# Mutating a minibinder against PilL

The target was PilL, a type IV pilus biogenesis protein from Enterobacterales.

Target sequence: MPKTPIQTEKNWRAQKGSTLKETLYLWVEQEKCLPDKKRTWSLIWDTDTNYRIDAPLSFSGTFRDALNGIFRLYAKATVPLFAGINTTQCLLKVDDQERHS

Starting binder sequence: SIKGWYFLLVEAKDADRTRRRITRLLEAAGYEIVSDKVQQVRNKNGSRPYVLFEVKPSDDPEDFDDLVREFNDDFSITYASDFERIVR

Here is the predicted structure of the unmutated complex.
């Protein structure tokens, strides 16, 4: 048996015609909350702004890698959106607060 | 992150009732409600309404971990005091 867990890279997809919010909902519901694995991540959508996915998107890597990739695509959006995570509680928070607290 | 502030995500079949009950408990425990709103939270069990609270310490706040522990028999709560920003 391996003494250290092997991290699995995945392929993360956003479907044309969906939205950023719906895409992230799908990602969090499938991401296991380690180390317990009894639950998955949850999404806090703390903004009134959402964006349509206008083309199919694909990202490789960890959950964090995928979040980096998708949020960089909206860096010049009219209302920029930001992602924050808490790995202990397995929460992904999306807001439009430019100032990080 | 803002020192001592917490985000609470409380499962709510009745958002107005849950909002009122949690507000009373938090205020009695020395916390002030900065904001609250209803949102859908999606996880393995589907999409369910939750009340998202943002709270900060006020006068003589109780330890938040102890407070949430008291709540857990009556409420389904997830909370965090900080978030690591992913992209700038």
């Amino acid at each position: 048996m391996p003494k250290t867990p092997i991290q699995t890279e995945k392929n993360w997809r956003a479907q044309k015609g969906s939205t950023l919010k719906e895409t992230l909902y799908l990602w969090v519901e499938q991401e296991k909350c380690l180390p317990d694995k009894k639950r998955t991540w949850s999404l806090i959508w703390d903004t009134d702004t959402n964006y349509r996915i206008d083309a199919p998107l694909s990202f490789s890597g960890t959950f964090r890698d995928a979040l980096n990739g998708i949020f960089r695509l909206y860096a010049k959006a009219t209302v920029p959106l930001f992602a924050g995570i808490n790995t202990t509680q397995c929460l992904l928070k999306v807001d439009d607060q430019e100032r990080h607290s | 992150s803002i020192k001592g502030w917490y985000f609470l995500l409380v499962e709510a079949k009745d958002a107005d009732r849950t909002r009122r009950r949690i507000t009373r408990l938090l205020e009695a425990a020395g916390y002030e409600i900065v904001s609250d709103k209803v949102q859908q939270v999606r996880n393995k069990n589907g999409s369910r309404p939750y009340v998202l609270f943002e709270v900060k310490p006020s006068d003589d706040p109780e330890d938040f971990d102890d407070l949430v522990r008291e709540f857990n028999d009556d409420f389904s709560i997830t909370y965090a005091s900080d978030f690591e920003r992913i992209v700038r």

All structures and binding changes described here are computational predictions, not experimental observations.

## The binder's strands and C-terminal tail

Candidate 1 combined V to Y at position 41 with A to Q at position 80, and was predicted to underperform its parent, the starting design, by a wide margin. Binder V41, in the second strand, had grazed target Y25, S42 and L43, while A80, in the fourth, had rested against target N86. The larger side chains may have crowded these sites, but no reliable complex emerged to show this. Both mutations were dropped.

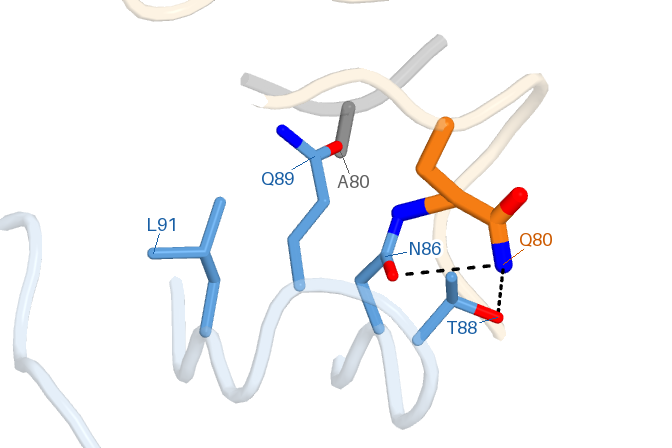
A to Q at position 80 near target N86, T88, Q89 and L91, with the old side chain gray, the new one orange and target residues blue. Here and below, any dashes link polar atoms that lie close in one sampled model; only those that persist from model to model count as bonds in the text.

Candidate 2 carried I to T at position 2, R to L at 85 and V to F at 87, a set predicted to be affinity-neutral. In the binder's tail, position 85 moved from target F82 to R99, and position 87 from target N68 and R72 to F71. Position 2 made no lasting contact either way. The tail seemed to have traded comparable contacts, and the parent was kept.

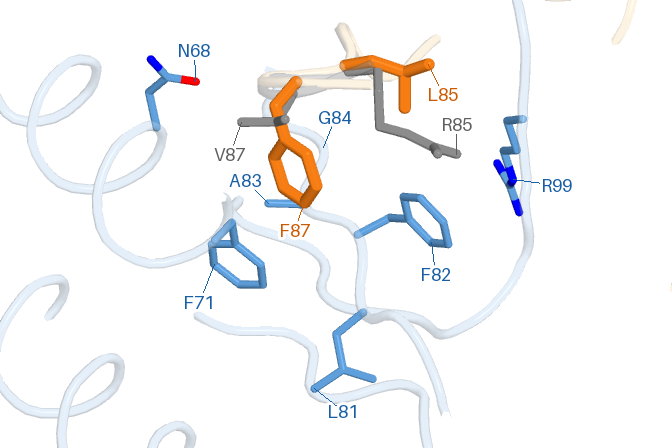
R to L at position 85 and V to F at 87, with target N68, F71, F82 and R99.

Under I to M at position 2 and K to E at 44, the predicted affinity of candidate 3 held steady. Binder loop residue K44 had only brushed target E29 and T40, whereas the glutamate lay against T40 and hydrogen-bonded to it through the backbone. Binder M2 stayed clear of the target, though S1 reached target S101. These peripheral contacts apparently added little, and neither mutation was adopted.

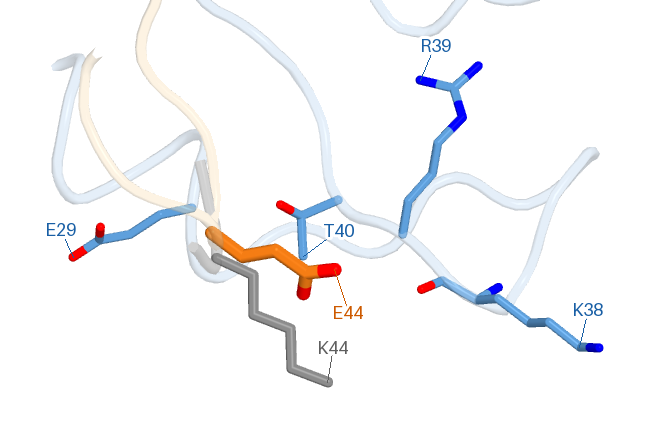
K to E at position 44 beside target E29, K38, R39 and T40.

Candidate 4, with Q to Y at position 39, D to N at 82 and E to K at 84, was predicted to be a far weaker binder than the parent. Binder Q39 had hydrogen-bonded to the backbone of target L43, D82 had hydrogen-bonded to target N86, and E84 had formed a salt bridge with target R64. A lysine facing that arginine could be repulsive, but without a trustworthy pose the cause stayed open. The set was discarded.

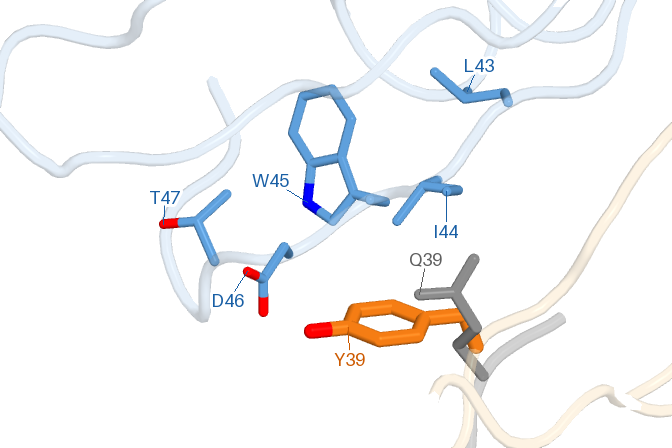
Q to Y at position 39, laid onto the parent's pose, near target L43, I44, W45 and D46.

With L to F at position 52 and V to D at 87 in place, predicted binding stayed level for candidate 5. In the binder's third strand, position 52 kept target I44 and exchanged D46 for K93, which binder F7 stopped touching. Binder D87 gave up the valine's packing on target N68 and R72, only skimming N68. As in candidate 2, position 87 looked tolerant. The parent remained.

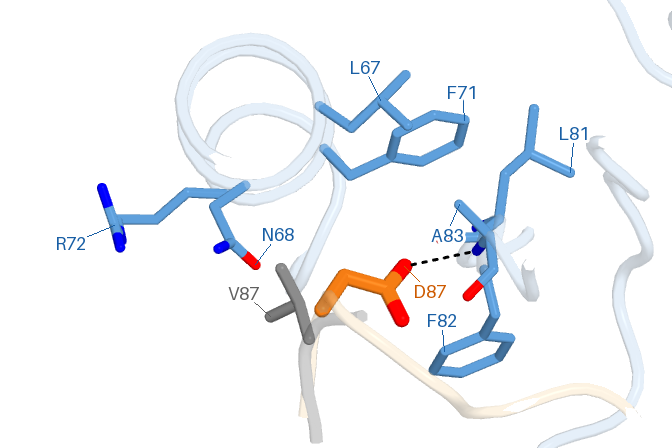
V to D at position 87 near target N68, F71 and R72.

## The second strand and its adjoining loop

Candidate 6 brought Q to E at position 40, R to K at 42 and S to L at 47, and the predicted effect on affinity was beneficial. Binder position 40 lost a backbone hydrogen bond to target Y25. Position 42 gave up a salt bridge with target E22, but lay against Y25 and E29 and paired its backbone with target L43. Binder L47 added packing on Y25, and T78 gained a hydrogen bond to target Q89. Strand pairing and nonpolar cover for the tyrosine plausibly helped, though no mutation was isolated. This became the parent.

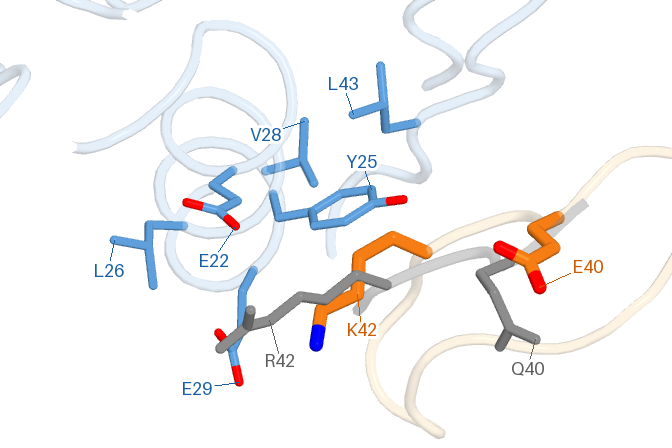
R to K at position 42 and Q to E at 40, with target E22, Y25, E29 and L43.

Candidate 7, with K to E at position 44 and N to R at 72, was predicted to outperform the new parent. Binder K44 had hovered near target K38 and T40, while E44 settled against target R39. An acid should suit that basic loop better than a lysine. However, the same mutation had brought no net gain in candidate 3, so either the new background mattered or binder R72 contributed from the second helix without steady target contact. Both mutations were carried forward.

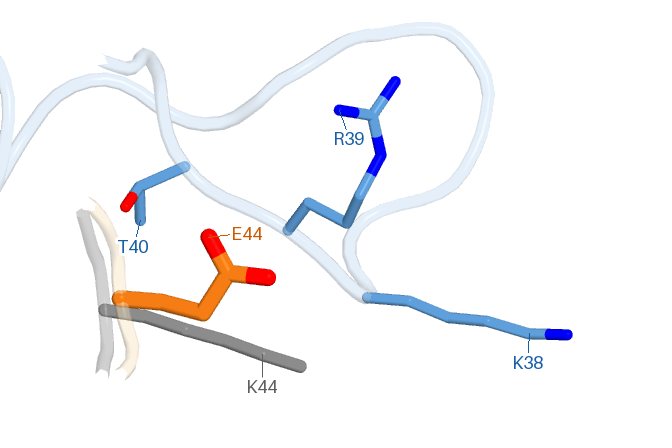
K to E at position 44 beside target K38, R39 and T40.

In candidate 8, K to E at position 42 with L to F at 52 was predicted to be strongly affinity-reducing. In the parent, binder K42 had formed a salt bridge with target E29. The glutamate kept the backbone pairing but set one negative charge beside another. Binder F52 reached target K93, and T78 lost its hydrogen bond to target Q89. Since F52 had been tolerated in candidate 5, the charge reversal was the likelier cause. Neither mutation was kept.

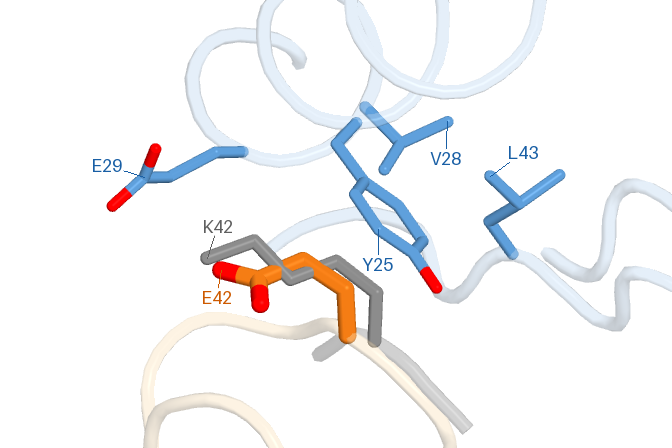
K to E at position 42 with target Y25, V28, E29 and L43.

Under K to P at position 42, D to P at 82 and F to Y at 83, the predicted affinity of candidate 9 went down sharply. Binder K42 and D82 had made backbone hydrogen bonds to target L43 and N86, and proline, lacking an amide hydrogen, could disrupt such bonds. Tyrosine added a hydroxyl where binder F83 had nestled against target G84, I85, N86, L91 and K93. No dependable pose was found to separate these possibilities, and the parent stayed.

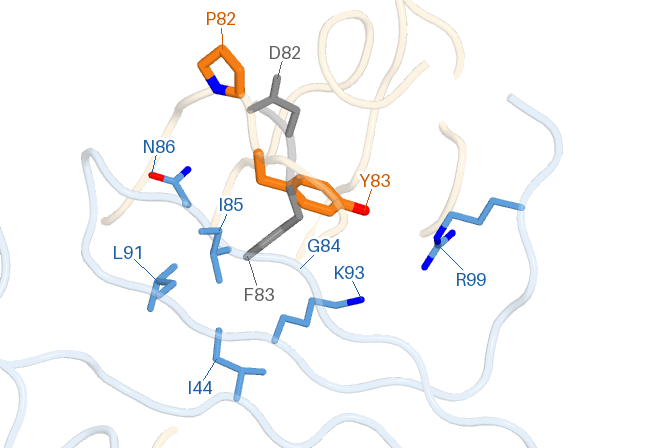
F to Y at position 83 and D to P at 82, with target I44, G84, N86, L91 and K93.

Candidate 10, with E to F at position 40, E to Q at 44 and R to A at 88, was predicted to be a weaker binder than the parent. Binder F40, like the glutamate, scarcely reached target L43. Binder Q44 added hydrogen bonds to target K38 and T40, and A88 removed a positive charge near target R72. These apparent gains did not explain the result, although losing negative charge beside the target's basic loop might have mattered. The set was dropped.

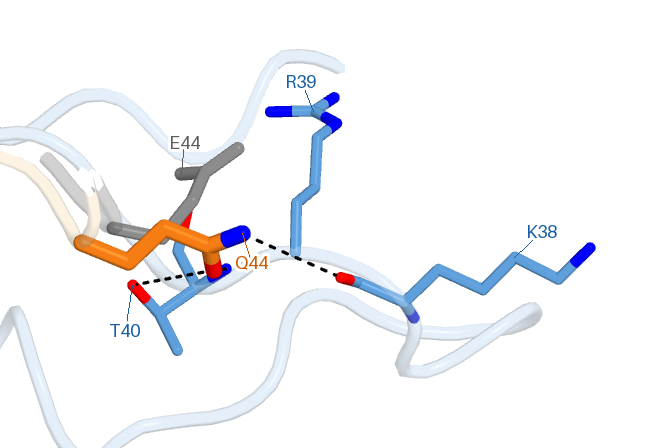
E to Q at position 44 beside target K38, R39 and T40.

With Q to V at position 39 and N to D at 43 in place, predicted binding rose for candidate 11. Binder Q39 had touched target I44 and hydrogen-bonded to the backbone of W45, whereas the valine lay against target I44 and D46. Binder D43 sat more loosely on target S42 than the asparagine had. Meanwhile binder E40 gained backbone pairing with target W45 and a salt bridge to K21, and binder F83 reached target I44. Valine favors strands and may have helped align the edges, though its share was not isolated. This became the parent.

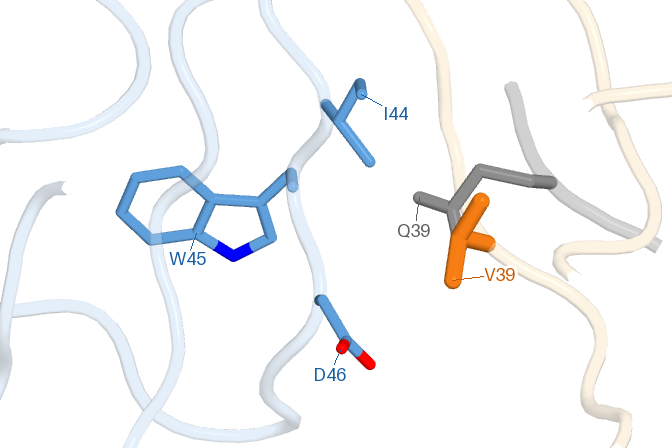
Q to V at position 39 against target I44, W45 and D46.

## The fourth strand and surrounding loops

Candidate 12 carried F to Y at position 7, T to Q at 78 and D to Q at 82, and the predicted effect on affinity was detrimental. Binder Y7, in the first strand, made only glancing contact with target K93 and S101, where the phenylalanine had made none. Binder Q78 lost the threonine's hydrogen bond to target Q89, a possible cost, while Q82 retained the backbone bond to target N86. None was adopted.

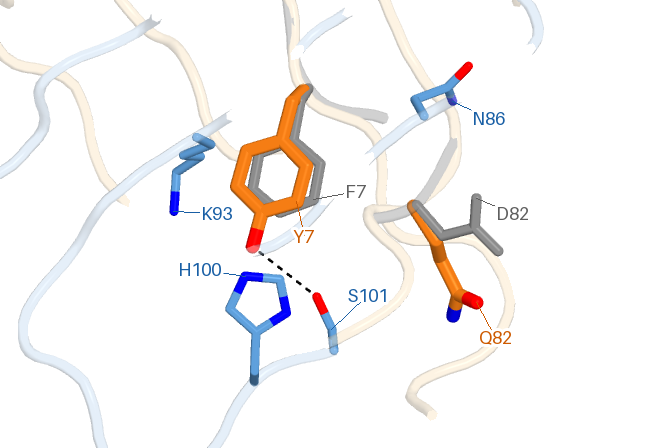
D to Q at position 82 and F to Y at 7, with target N86, K93, H100 and S101.

Candidate 13, with D to K at position 43, E to D at 44 and L to P at 52, was predicted to underperform the parent badly. Binder K43 hydrogen-bonded to target S42 but brought positive charge close to target R39, which the shorter D44 now only grazed. Proline may also have distorted the binder's third strand: binder V41 and F83 both left target I44, and E54 came near the like-charged target D46. The parent was retained.

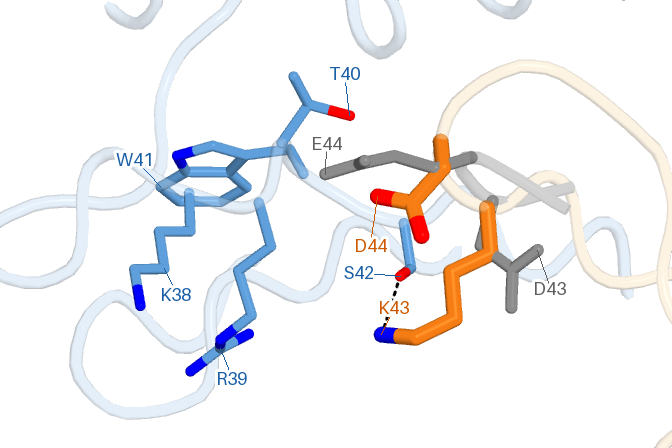
E to D at position 44 and D to K at 43, beside target K38, R39, T40, W41 and S42.

In candidate 14, W to I at position 5 with D to Q at 82 was predicted to be affinity-reducing. Binder loop position 5 had no steady target contact with either side chain, and Q82 kept the backbone bond to target N86. The contacts therefore offered no explanation, and both mutations were dropped.

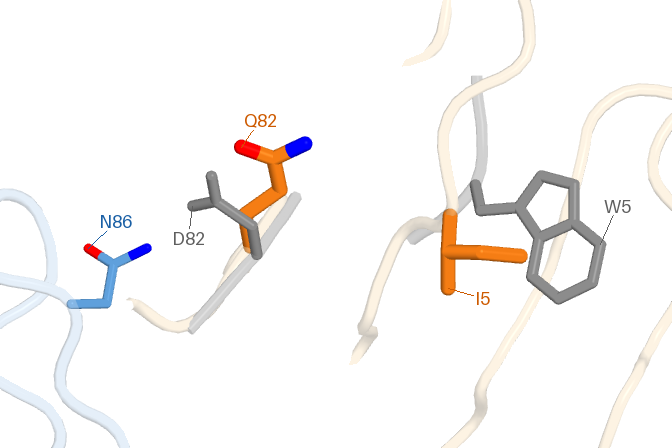
D to Q at position 82 and W to I at 5, with target N86.

Under V to A at position 55 and Y to F at 79, the predicted affinity of candidate 15 went down. Binder position 55, in the third strand, stayed off the target, and position 79 only brushed target Q89 with or without its hydroxyl. Neighboring T78 nevertheless lost its hydrogen bond to Q89, perhaps through a small shift in the binder's sheet. The parent stayed.

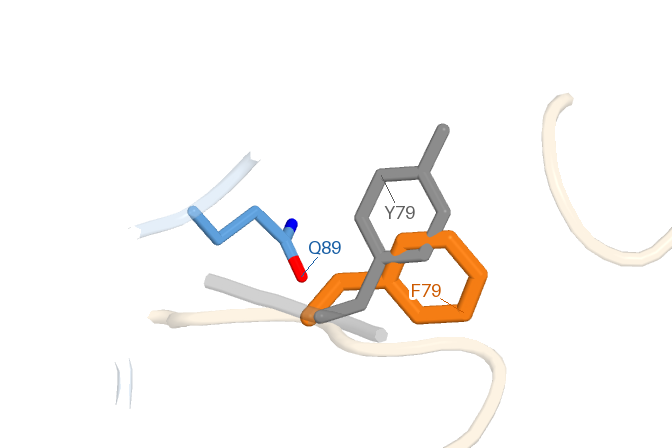
Y to F at position 79 near target Q89.

Candidate 16, with S to D at position 1 and D to Q at 82, was predicted to be a weaker binder than the parent. The binder's first residue lost a faint contact with target S101, and Q82 again kept the backbone bond to target N86. Glutamine at 82 had now accompanied each of several losses, suggesting that aspartate helps through its charge or by shaping the loop. Neither mutation was kept.

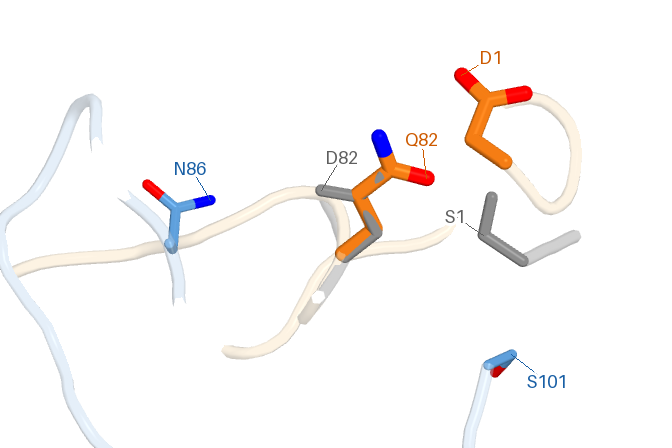
D to Q at position 82 and S to D at 1, with target N86 and S101.

## Contacts around the target's G84 and I85

With I to L at position 2, E to L at 44 and E to L at 84 in place, predicted binding fell steeply for candidate 17. Binder L84 preserved backbone pairing with target I85 but could not form the salt bridge to target R64. Binder L44 moved from target R39 to T40, L2 loosened from target S101, and the hydrogen bond to target Q89 disappeared. Removing acids from beside target arginines was a plausible cause. The set was discarded.

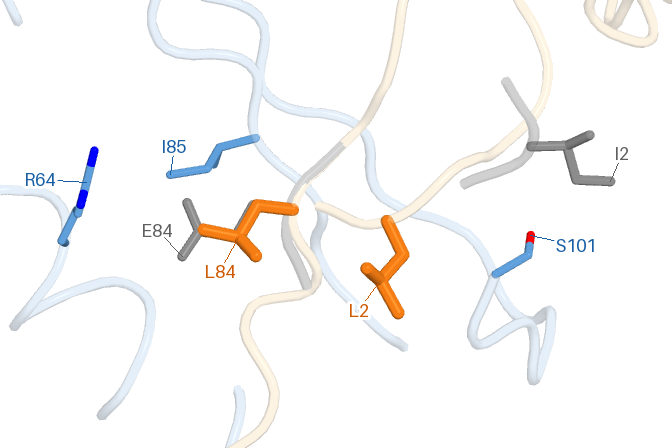
E to L at position 84 and I to L at 2, with target R64, I85 and S101.

Candidate 18 paired Y to F at position 79 with F to L at 83, and the predicted effect on affinity was severely detrimental. Binder L83 kept target G84, I85, N86 and K93 but no longer reached I44 or L91, suggesting that leucine underfilled the site. Binder F79 picked up target L91, while T78 lost its bond to target Q89 and E54 approached target D46. The parent was retained.

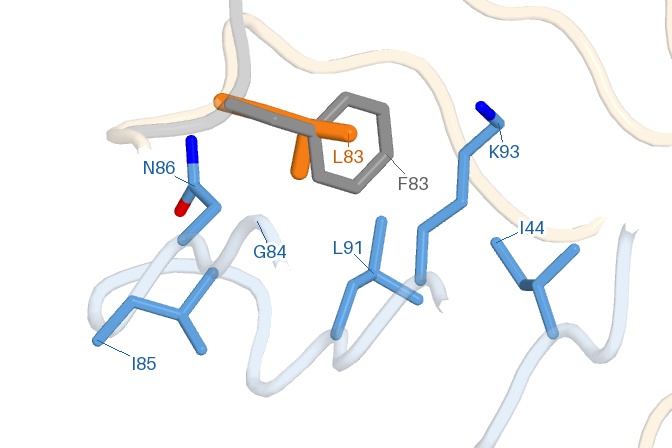
F to L at position 83 among target I44, G84, I85, N86, L91 and K93.

Candidate 19, with F to A at position 53 and F to L at 83, was predicted to underperform the parent. Binder position 53, in the third strand, made no steady target contact before or after. Binder L83 again missed target I44 and L91, and hydrogen bonds from binder T78 to target Q89 and from binder R85 to the backbone of target Q97 were lost. The repeated pattern pointed to the aromatic ring's reach, although it was never tested alone. Both mutations were dropped.

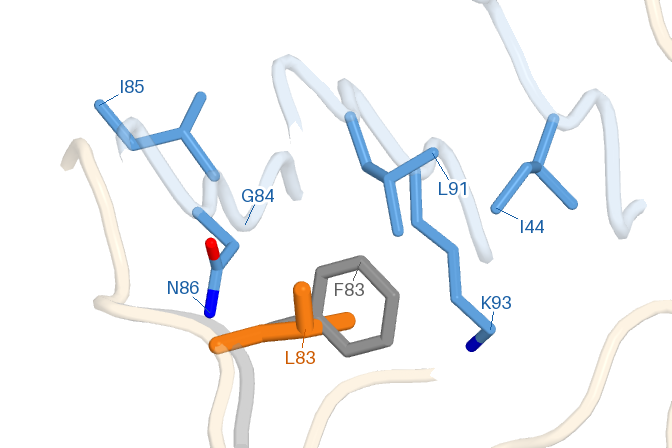
F to L at position 83 with target I44, G84, I85, N86, L91 and K93.

## The whole interface

Candidate 11 was the best design overall, with a confidently modelled interface and predicted binding far better than the starting design's. It carried Q to V at position 39, Q to E at 40, R to K at 42, N to D at 43, K to E at 44, S to L at 47 and N to R at 72.

Final binder sequence: SIKGWYFLLVEAKDADRTRRRITRLLEAAGYEIVSDKVVEVKDENGLRPYVLFEVKPSDDPEDFDDLVREFRDDFSITYASDFERIVR

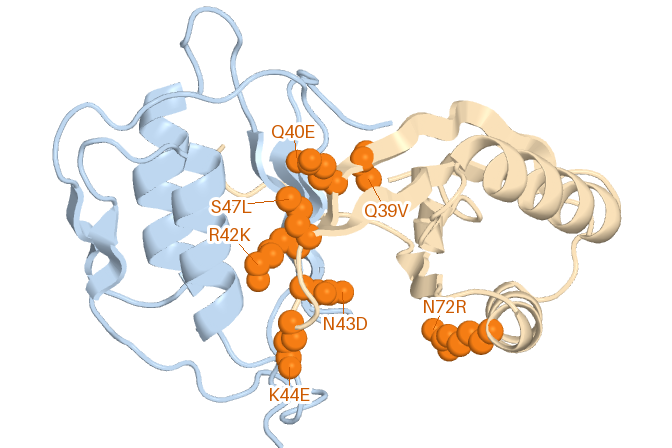
The final complex, with the target pale blue, the binder pale orange and side chains that differ from the start as orange spheres.

The predictions favored a binder that pairs its backbone with the target in two regions: binder positions 40 and 42 with target W45 and L43, and binder positions 84 and 86 with target I85 and A83. Around these, they favored valines at 39 and 41 against target I44, leucine at 47 on target Y25, and phenylalanine at 83 spanning target I44 and L91. Threonine at 78 supplied the hydrogen bond to target Q89, and aspartate at 82 fared better than glutamine.

The favored charges complemented the target, with acids at binder positions 40, 44 and 84 facing target K21, R39 and R64, and lysines at 37 and 42 facing target D46 and E29. Position 87 appeared permissive. Although mutations were always tested in groups, the predictions argued against an acid at 42, a base at 43, loss of the acid at 84, a smaller side chain at 83, and proline in the strands or at backbone-bonding positions.